Researcher: At the heart of this site is an aspartate, the residue at which a bacterial response regulator is typically phosphorylated. That regulator, or possibly one domain of it, is our target, and the binder is a helical minibinder of 93 residues.

Target: MATISVLLVDDEEEFLAFLKARLEGRGLNMFSAVNGLEALKTMDEHRIDVVVLDVRMPGMGGLEILRKTKQKHPLVEVILLSGHATVESAVEGLKLGAFDYVTKPSDISELVEKIKAAYARKETTEEKIRKARLDRIVRHPLAVFDEEE

Starting binder: SEEERQEKFQEAAEEQLEYVERKIEEKEEAGVDDDDEDLRAFRLWRDQLRRIRRENLTPREAKEAIKEVDDPDERLMLKMNLISILREIRFNQ

The predicted pose of the binder on its target:
């Protein structure tokens, strides 16, 4: 069974280490990034299933990182971490395509459940794409010659 | 000002206290075991938040109170929760 690969994005290194250890203890394959540029690079270099992303960060903020993630990696699911003062920004993130948000301090079990739900949505979407490609081949056999890799 | 920062700190701590007490109540209603990791963590943070309110602790005093906790994992968790509050106050100025 494939392990879920999760990228944590937050500029606070101690928080990253803390949360990474807790989520690894729940069987997740963890990556971390301290800013948006590093996060996008990590997504380019590794298969990331779910990004857990702090809404408020200096420089490139969480909503901008979300937008770029959906643009460059549309199948990657994003869960936002929101403080109480940033709930409105987290709600805006849902409109931009984030899967969900979690309020800090995080209920680790809740976060793990949302990560698994986000992964399930990603897998369902990939299966729909695979099925649509197979269905197109069945209906139009010559199309397979047009999909040169 | 320092007075405005203290007011914002106490307001943020009160907001977190309301959230944390709600989470604890939800878990107790659901029958979650008393030694569940998340429930225990919320109760520890609740106790610190209640102290911050009761004693009108400054951010510095709250940091010192957390150092009194013997368990290093509990200290780290409480420290991360406090940093989260302080970070929000900074960004809202």
């Amino acid at each position: 069974m494939a392990t879920i690969s999760v990228l944590l994005v937050d500029d606070e290194e101690e928080f990253l280490a803390f949360l990474k250890a807790r989520l690894e203890g729940r069987g997740l394959n963890m990556f971390s990034a301290v800013n948006g540029l590093e996060a996008l690079k990590t997504m380019d270099e590794h298969r990331i299933d779910v990004v857990v992303l702090d809404v408020r960060m200096p420089g490139m903020g969480g909503l901008e990182i979300l937008r770029k993630t959906k643009q460059k990696h549309p199948l990657v699911e994003v869960i936002l971490l929101s403080g109480h003062a940033t709930v409105e920004s987290a709600v805006e993130g849902l409109k931009l395509g984030a899967f969900d948000y979690v309020t800090k301090p995080s209920d680790i079990s809740e976060l793990v459940e949302k990560i698994k739900a986000a992964y399930a949505r990603k897998e369902t979407t990939e299966e729909k794409i695979r099925k649509a490609r197979l269905d197109r081949i069945v209906r139009h056999p010559l199309a397979v010659f047009d999909e040169e890799e | 000002s320092e007075e405005e920062r203290q007011e914002k700190f106490q307001e943020a701590a009160e907001e977190q206290l309301e959230y944390v007490e709600r989470k604890i109540e939800e878990k107790e209603e659901a029958g979650v075991d008393d030694d569940d990791e998340d429930l225990r963590a919320f109760r520890l943070w609740r106790d610190q938040l209640r102290r911050i309110r009761r004693e009108n602790l400054t951010p510095r005093e709250a940091k010192e109170a957390i150092k009194e906790v013997d368990d290093p994992d509990e200290r780290l968790m409480l420290k991360m929760n406090l940093i989260s509050i302080l970070r929000e106050i900074r960004f809202n100025q």

Modeller: Every structure and binding change here comes from computational prediction, with nothing measured in the lab. Each mutant is compared with the template, meaning the best binder so far, and all replacements are in the binder.

Researcher: Does E15F/M77H weaken or strengthen the predicted association with the target?

Modeller: It does neither, so the template stays. In helix 1, phenylalanine rests against target H84, which the glutamate only grazes. In helix 4, histidine takes over methionine's contact with target F18. Small gains and losses elsewhere may cancel out.

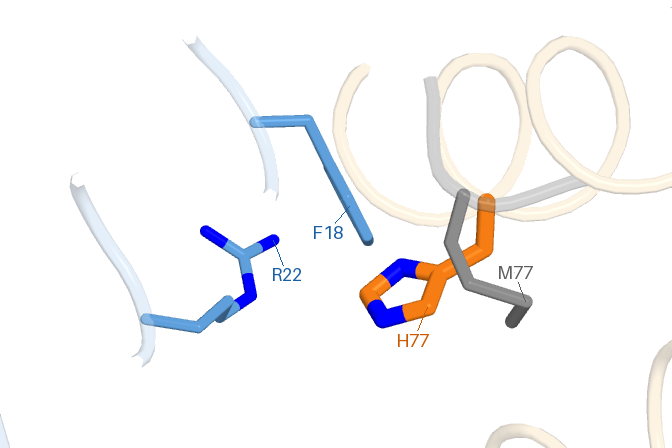
M77H near target F18 and R22, with the old side chain gray, the new one orange and target residues blue. Dashes in these pictures mark polar contacts in a single prediction; the text follows the consensus of the predictions, so the two can differ.

Researcher: Is predicted binding lower or higher after I83Q/E88R?

Modeller: Lower. Position 83 stays at the fringe of target E12. Binder E88, however, lies against target G83 and A85 and hydrogen-bonds to the backbone of H84 and A85, while arginine keeps only the A85 contact. Backbone NH groups suit a carboxylate, so the charge reversal is the likelier cause.

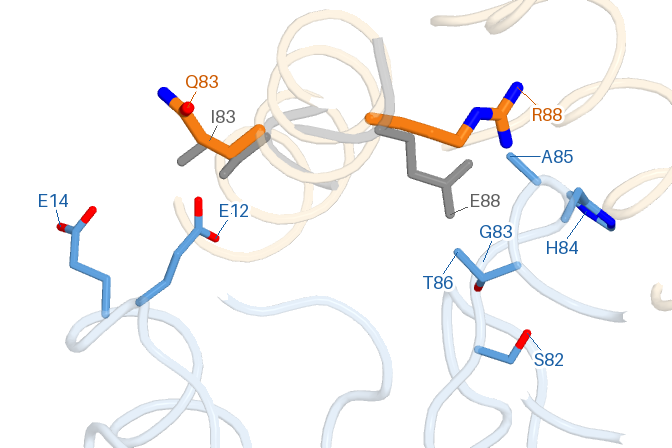
E88R and I83Q with target E12, E14 and the stretch from S82 to T86.

Researcher: Does N81M/F91L reduce modelled binding?

Modeller: Yes, it does. Binder N81 sits against target P105, whereas methionine finds no stable partner. The ring of binder F91 covers target R56 and M57; leucine adds a backbone hydrogen bond to R56 but loses M57. Either replacement could be responsible.

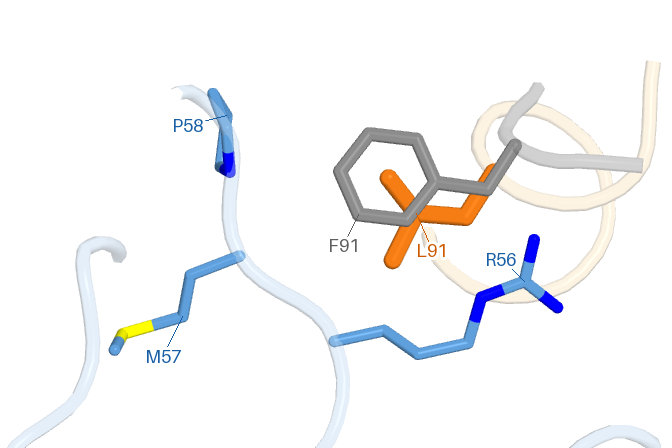
F91L beside target R56, M57 and P58.

Researcher: Explain briefly how M77F/M80I changes predicted binding.

Modeller: It leaves binding about as is, and neither replacement is kept. Phenylalanine at 77 meets target F18, as methionine does. Isoleucine at 80 retains target E14 and F15 and also reaches F18. This hydrophobic patch seems to accept the pair without rewarding it.

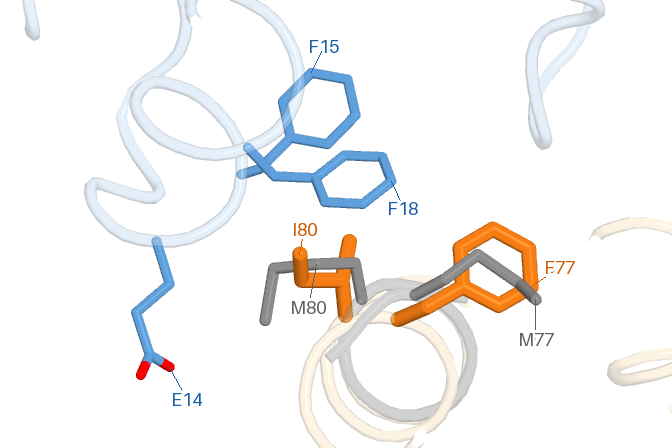
M80I and M77F with target E14, F15 and F18.

Researcher: Is E15K/Y19K expected to weaken or strengthen the association?

Modeller: To weaken it. Binder Y19 lies across target H84, T103 and P105 and hydrogen-bonds to the backbone of the last two. Lysine there makes hydrogen bonds too, but gives up the packing against H84 and P105, and binder K23 loses target D107. Lysine at 15 gains a hydrogen bond to H84, yet polar contacts apparently cannot stand in for the ring.

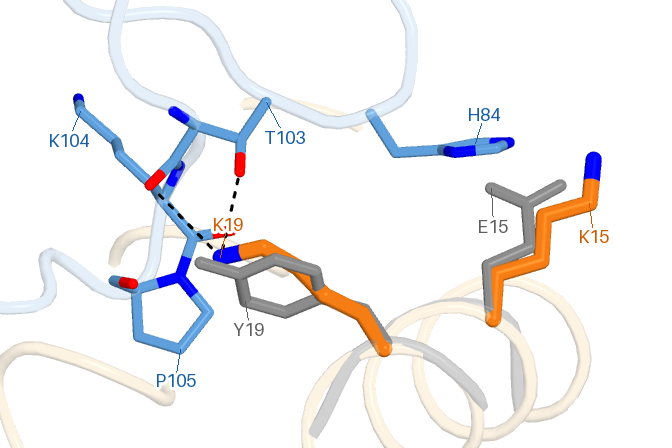
Y19K and E15K with target H84, T103, K104 and P105.

Researcher: Is computed binding lower or higher with D73V?

Modeller: Lower. The aspartate only brushes target R22, and the valine only brushes target F18. The contacts don't explain the drop, though a longer-range attraction to the arginine may be lost.

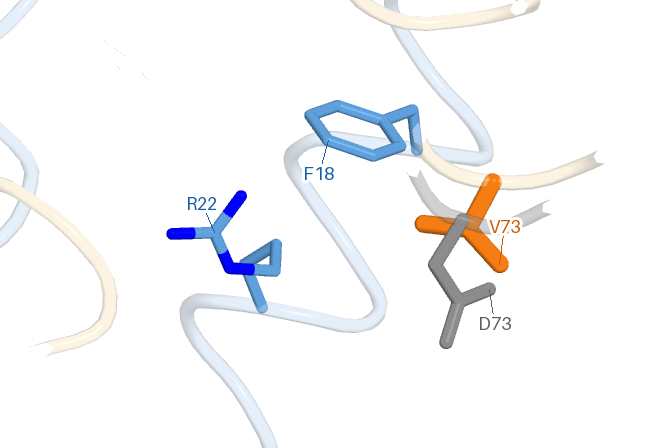
D73V near target F18 and R22.

Researcher: Does D38E/F91M reduce predicted binding?

Modeller: Yes. Binder D38, in helix 2, hydrogen-bonds to the backbone of target I108 and S109 and to the S109 side chain. The longer glutamate gains a salt bridge to target R26 but lets go of S109. Methionine at 91 preserves the R56 and M57 contacts, so I suspect position 38, where a short carboxylate fits the start of a target helix.

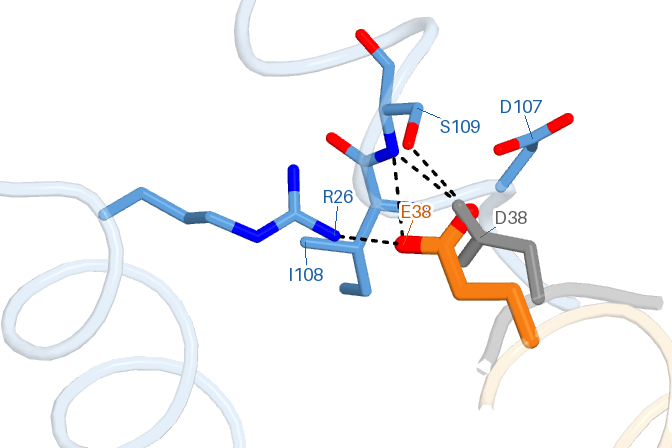
D38E with target R26, D107, I108 and S109.

Researcher: How does Q16E/K23Y change binding in the prediction?

Modeller: It erodes binding severely, and the binder can no longer be placed with confidence. In the template, Q16 skims target K104 and P105, while K23 forms salt bridges with target D107 and E110. Removing a positive charge and adding a negative one plausibly suits that acidic patch poorly, but the two effects can't be separated.

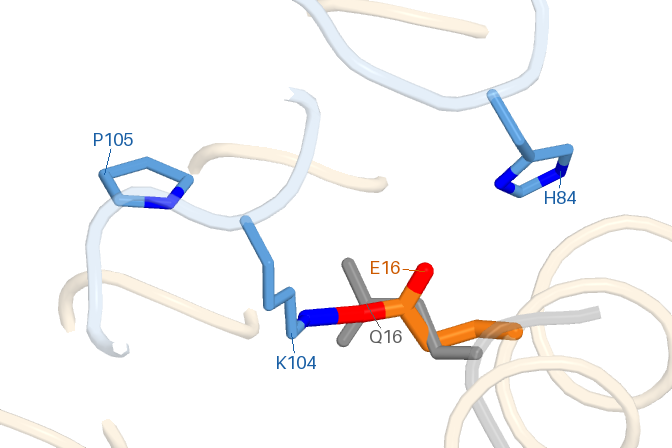
Q16E near target H84, K104 and P105.

Researcher: Does F91Q weaken or strengthen the modelled association?

Modeller: Neither, and F91 stays. Glutamine loses target M57 but keeps contact with R56 and adds a hydrogen bond to it. An aromatic ring appears dispensable here.

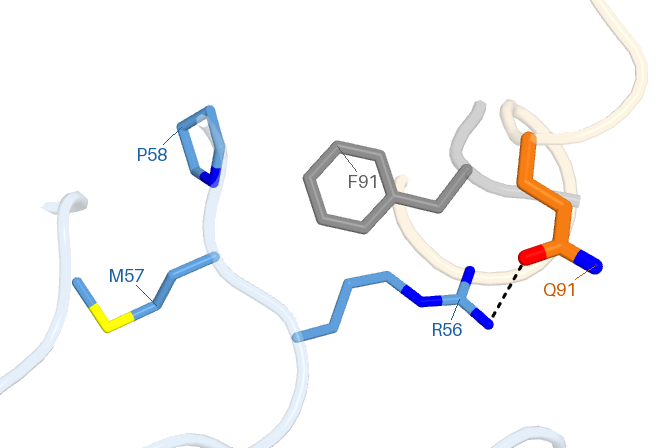
F91Q beside target R56, M57 and P58.

Researcher: Is predicted binding lower or higher after M80L?

Modeller: Higher, and this mutant becomes the template. Methionine touches target E14 and F15, and leucine extends that to F18, so it meets both aromatic rings. Isoleucine reaches the same residues without a gain, so leucine's particular shape may matter, although that comparison is clouded by the accompanying M77F.

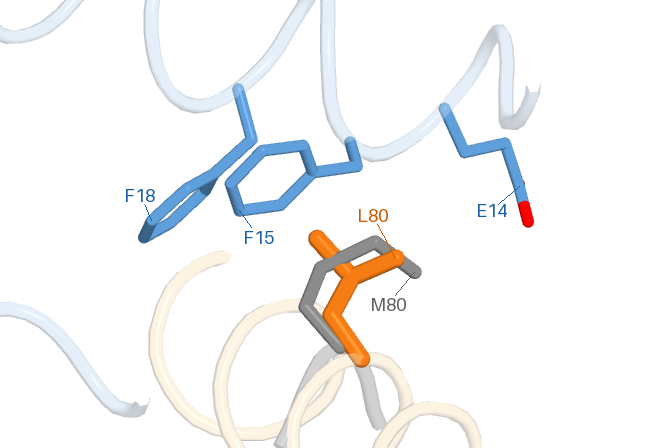
M80L with target E14, F15 and F18.

Researcher: On this template, does F91Q reduce predicted binding?

Modeller: No, binding holds, and the template is unchanged. Both side chains simply lean on target R56, which again suggests a tolerant position.

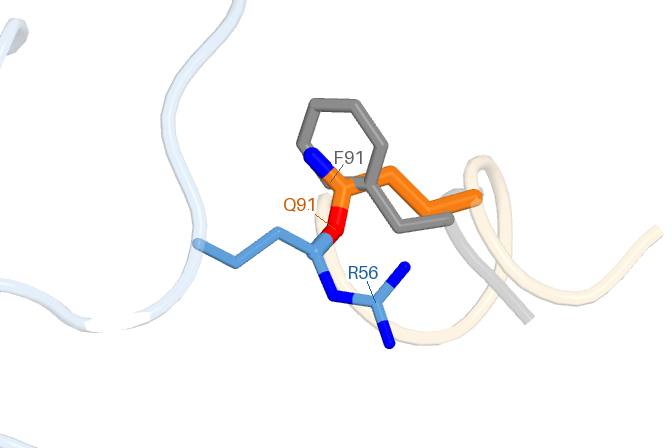
F91Q next to target R56.

Researcher: Explain what W45Q does to computed binding.

Modeller: It erodes it sharply. Binder W45, in helix 2, hardly reaches target P105. Glutamine actually makes fuller contact, as does binder Q16, though binder N81 loses the proline. That doesn't account for so large a drop. The tryptophan may brace the binder's own helices.

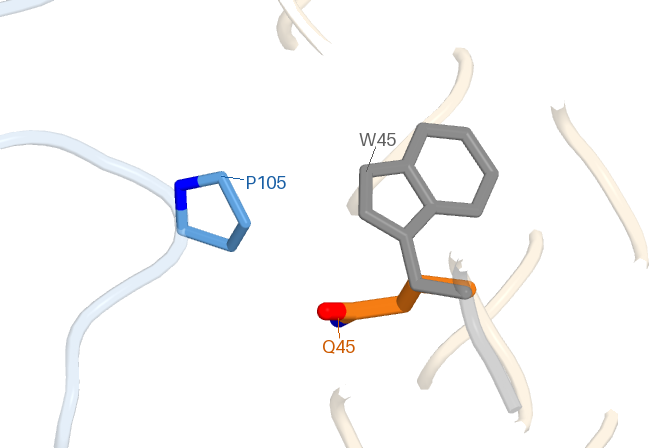
W45Q near target P105.

Researcher: Is E15Q/L80G predicted to weaken or strengthen the association?

Modeller: To weaken it greatly. Position 15 remains marginal to target H84. Glycine at 80 gives up leucine's packing against target E14, F15 and F18, leaving only a faint touch on F15. It probably dominates, since it both uncovers a hydrophobic patch and tends to destabilize helices.

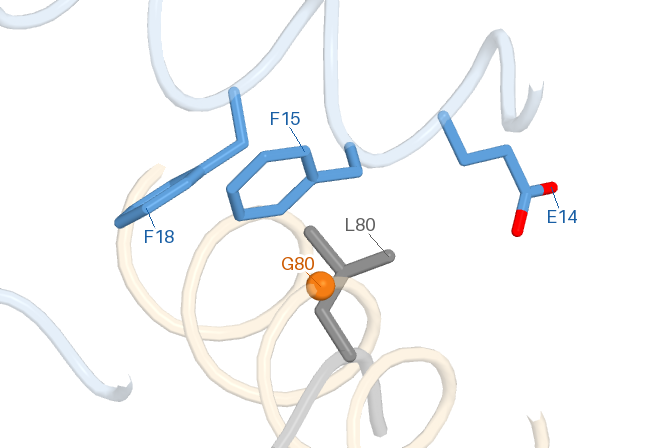
L80G with target E14, F15 and F18.

Researcher: Is modelled binding lower or higher after E37M/S84Y?

Modeller: Lower. Binder E37 forms salt bridges with target R22 and R26, and methionine can form neither. Tyrosine at 84 gains contacts with target G83 and K104 that the serine lacks, including a hydrogen bond to the G83 backbone. Either the lost charge outweighs these or the bulky ring is itself a burden.

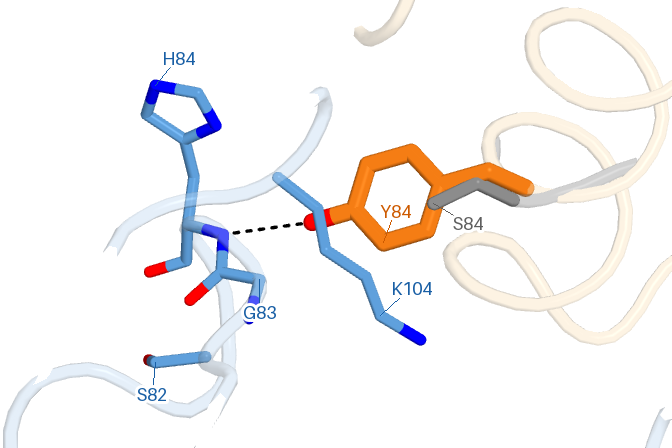
S84Y with target S82, G83, H84 and K104.

Researcher: Does R87Y reduce expected binding?

Modeller: Yes, it reduces it. Binder R87 forms salt bridges with target D10, D11 and D54, that central aspartate, and hydrogen-bonds to the backbone of R56. Tyrosine loses all of this and merely grazes R56. Such a cluster of carboxylates seems to call for a positive charge.

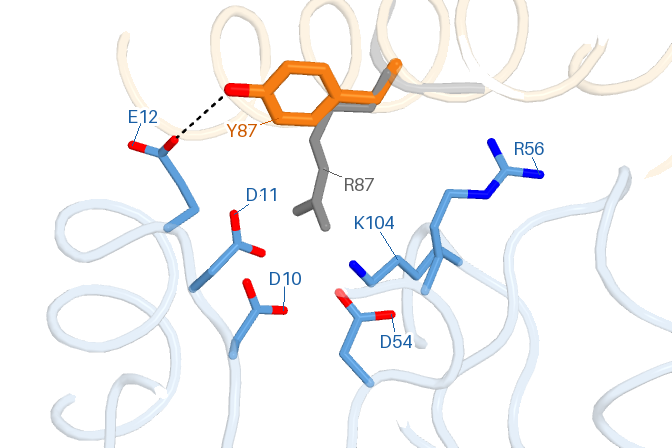
R87Y with target D10, D11, E12, D54, R56 and K104.

Researcher: How does Y19Q change predicted binding?

Modeller: It erodes it badly. The tyrosine's packing against target H84, T103 and P105 goes, along with its backbone hydrogen bonds, and glutamine scarcely reaches T103 and K104. This single replacement shows how much the prediction depends on Y19, consistent with the mutant carrying lysine there.

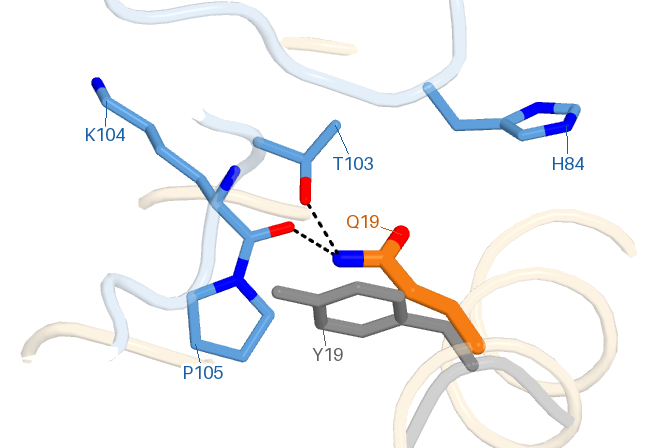
Y19Q with target H84, T103, K104 and P105.

Researcher: Does R87K/E88D weaken or strengthen the predicted association?

Modeller: It strengthens it, and both replacements are kept. Lysine preserves the salt bridges to target D10, D11 and D54 and now lies against R56, despite their like charges. Aspartate keeps target G83, A85 and the H84 backbone bond, and trades the A85 backbone bond for a salt bridge with R56. Binder S84 also gains hydrogen bonds to R56, and F91 reaches target P58, while D38 loses a salt bridge to target R26. Shorter side chains with the same charges may let helix 4 settle more snugly, but neither can be credited alone.

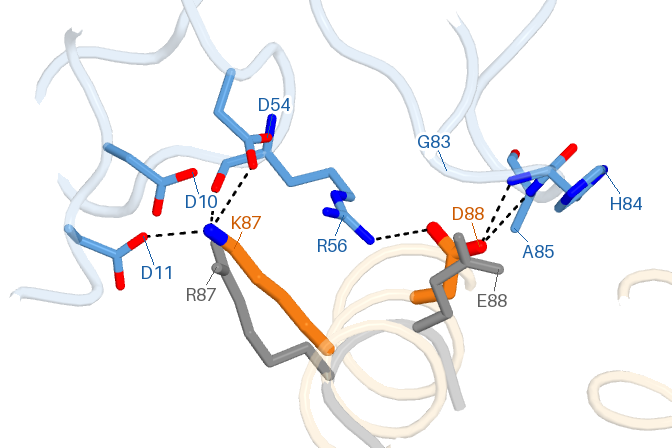
R87K and E88D with target D10, D11, D54, R56, G83, H84 and A85.

Researcher: Which binder is best overall?

Modeller: The one carrying M80L/R87K/E88D. It is predicted to bind far better than the starting design, with a confidently modelled interface.

Final binder: SEEERQEKFQEAAEEQLEYVERKIEEKEEAGVDDDDEDLRAFRLWRDQLRRIRRENLTPREAKEAIKEVDDPDERLMLKLNLISILKDIRFNQ

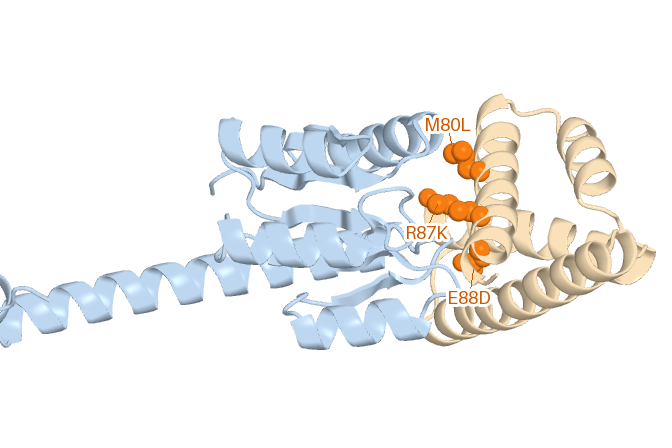
The whole final complex, with the target pale blue, the binder pale orange and the side chains that differ from the start as orange spheres.

Researcher: What does this target want from a binder?

Modeller: The predictions favor tyrosine at binder position 19, spanning target H84, T103 and P105, and leucine at 80, against target F15 and F18. They favor a positive charge at 87 for the aspartate cluster and a carboxylate at 88 for the loop around target H84, best as the lysine and aspartate pair. W45 and D73 are worth keeping, though their contacts don't show why. With less certainty, because these change only in double mutants, so are K23 facing target D107 and E110, E37 facing R22, and the short D38 at S109. Positions 15, 77 and 91 look more forgiving. The predictions argue against swapping the ring at 19 for a flexible polar chain, emptying position 80, removing or reversing the paired charges, and assuming that an extra contact means tighter binding.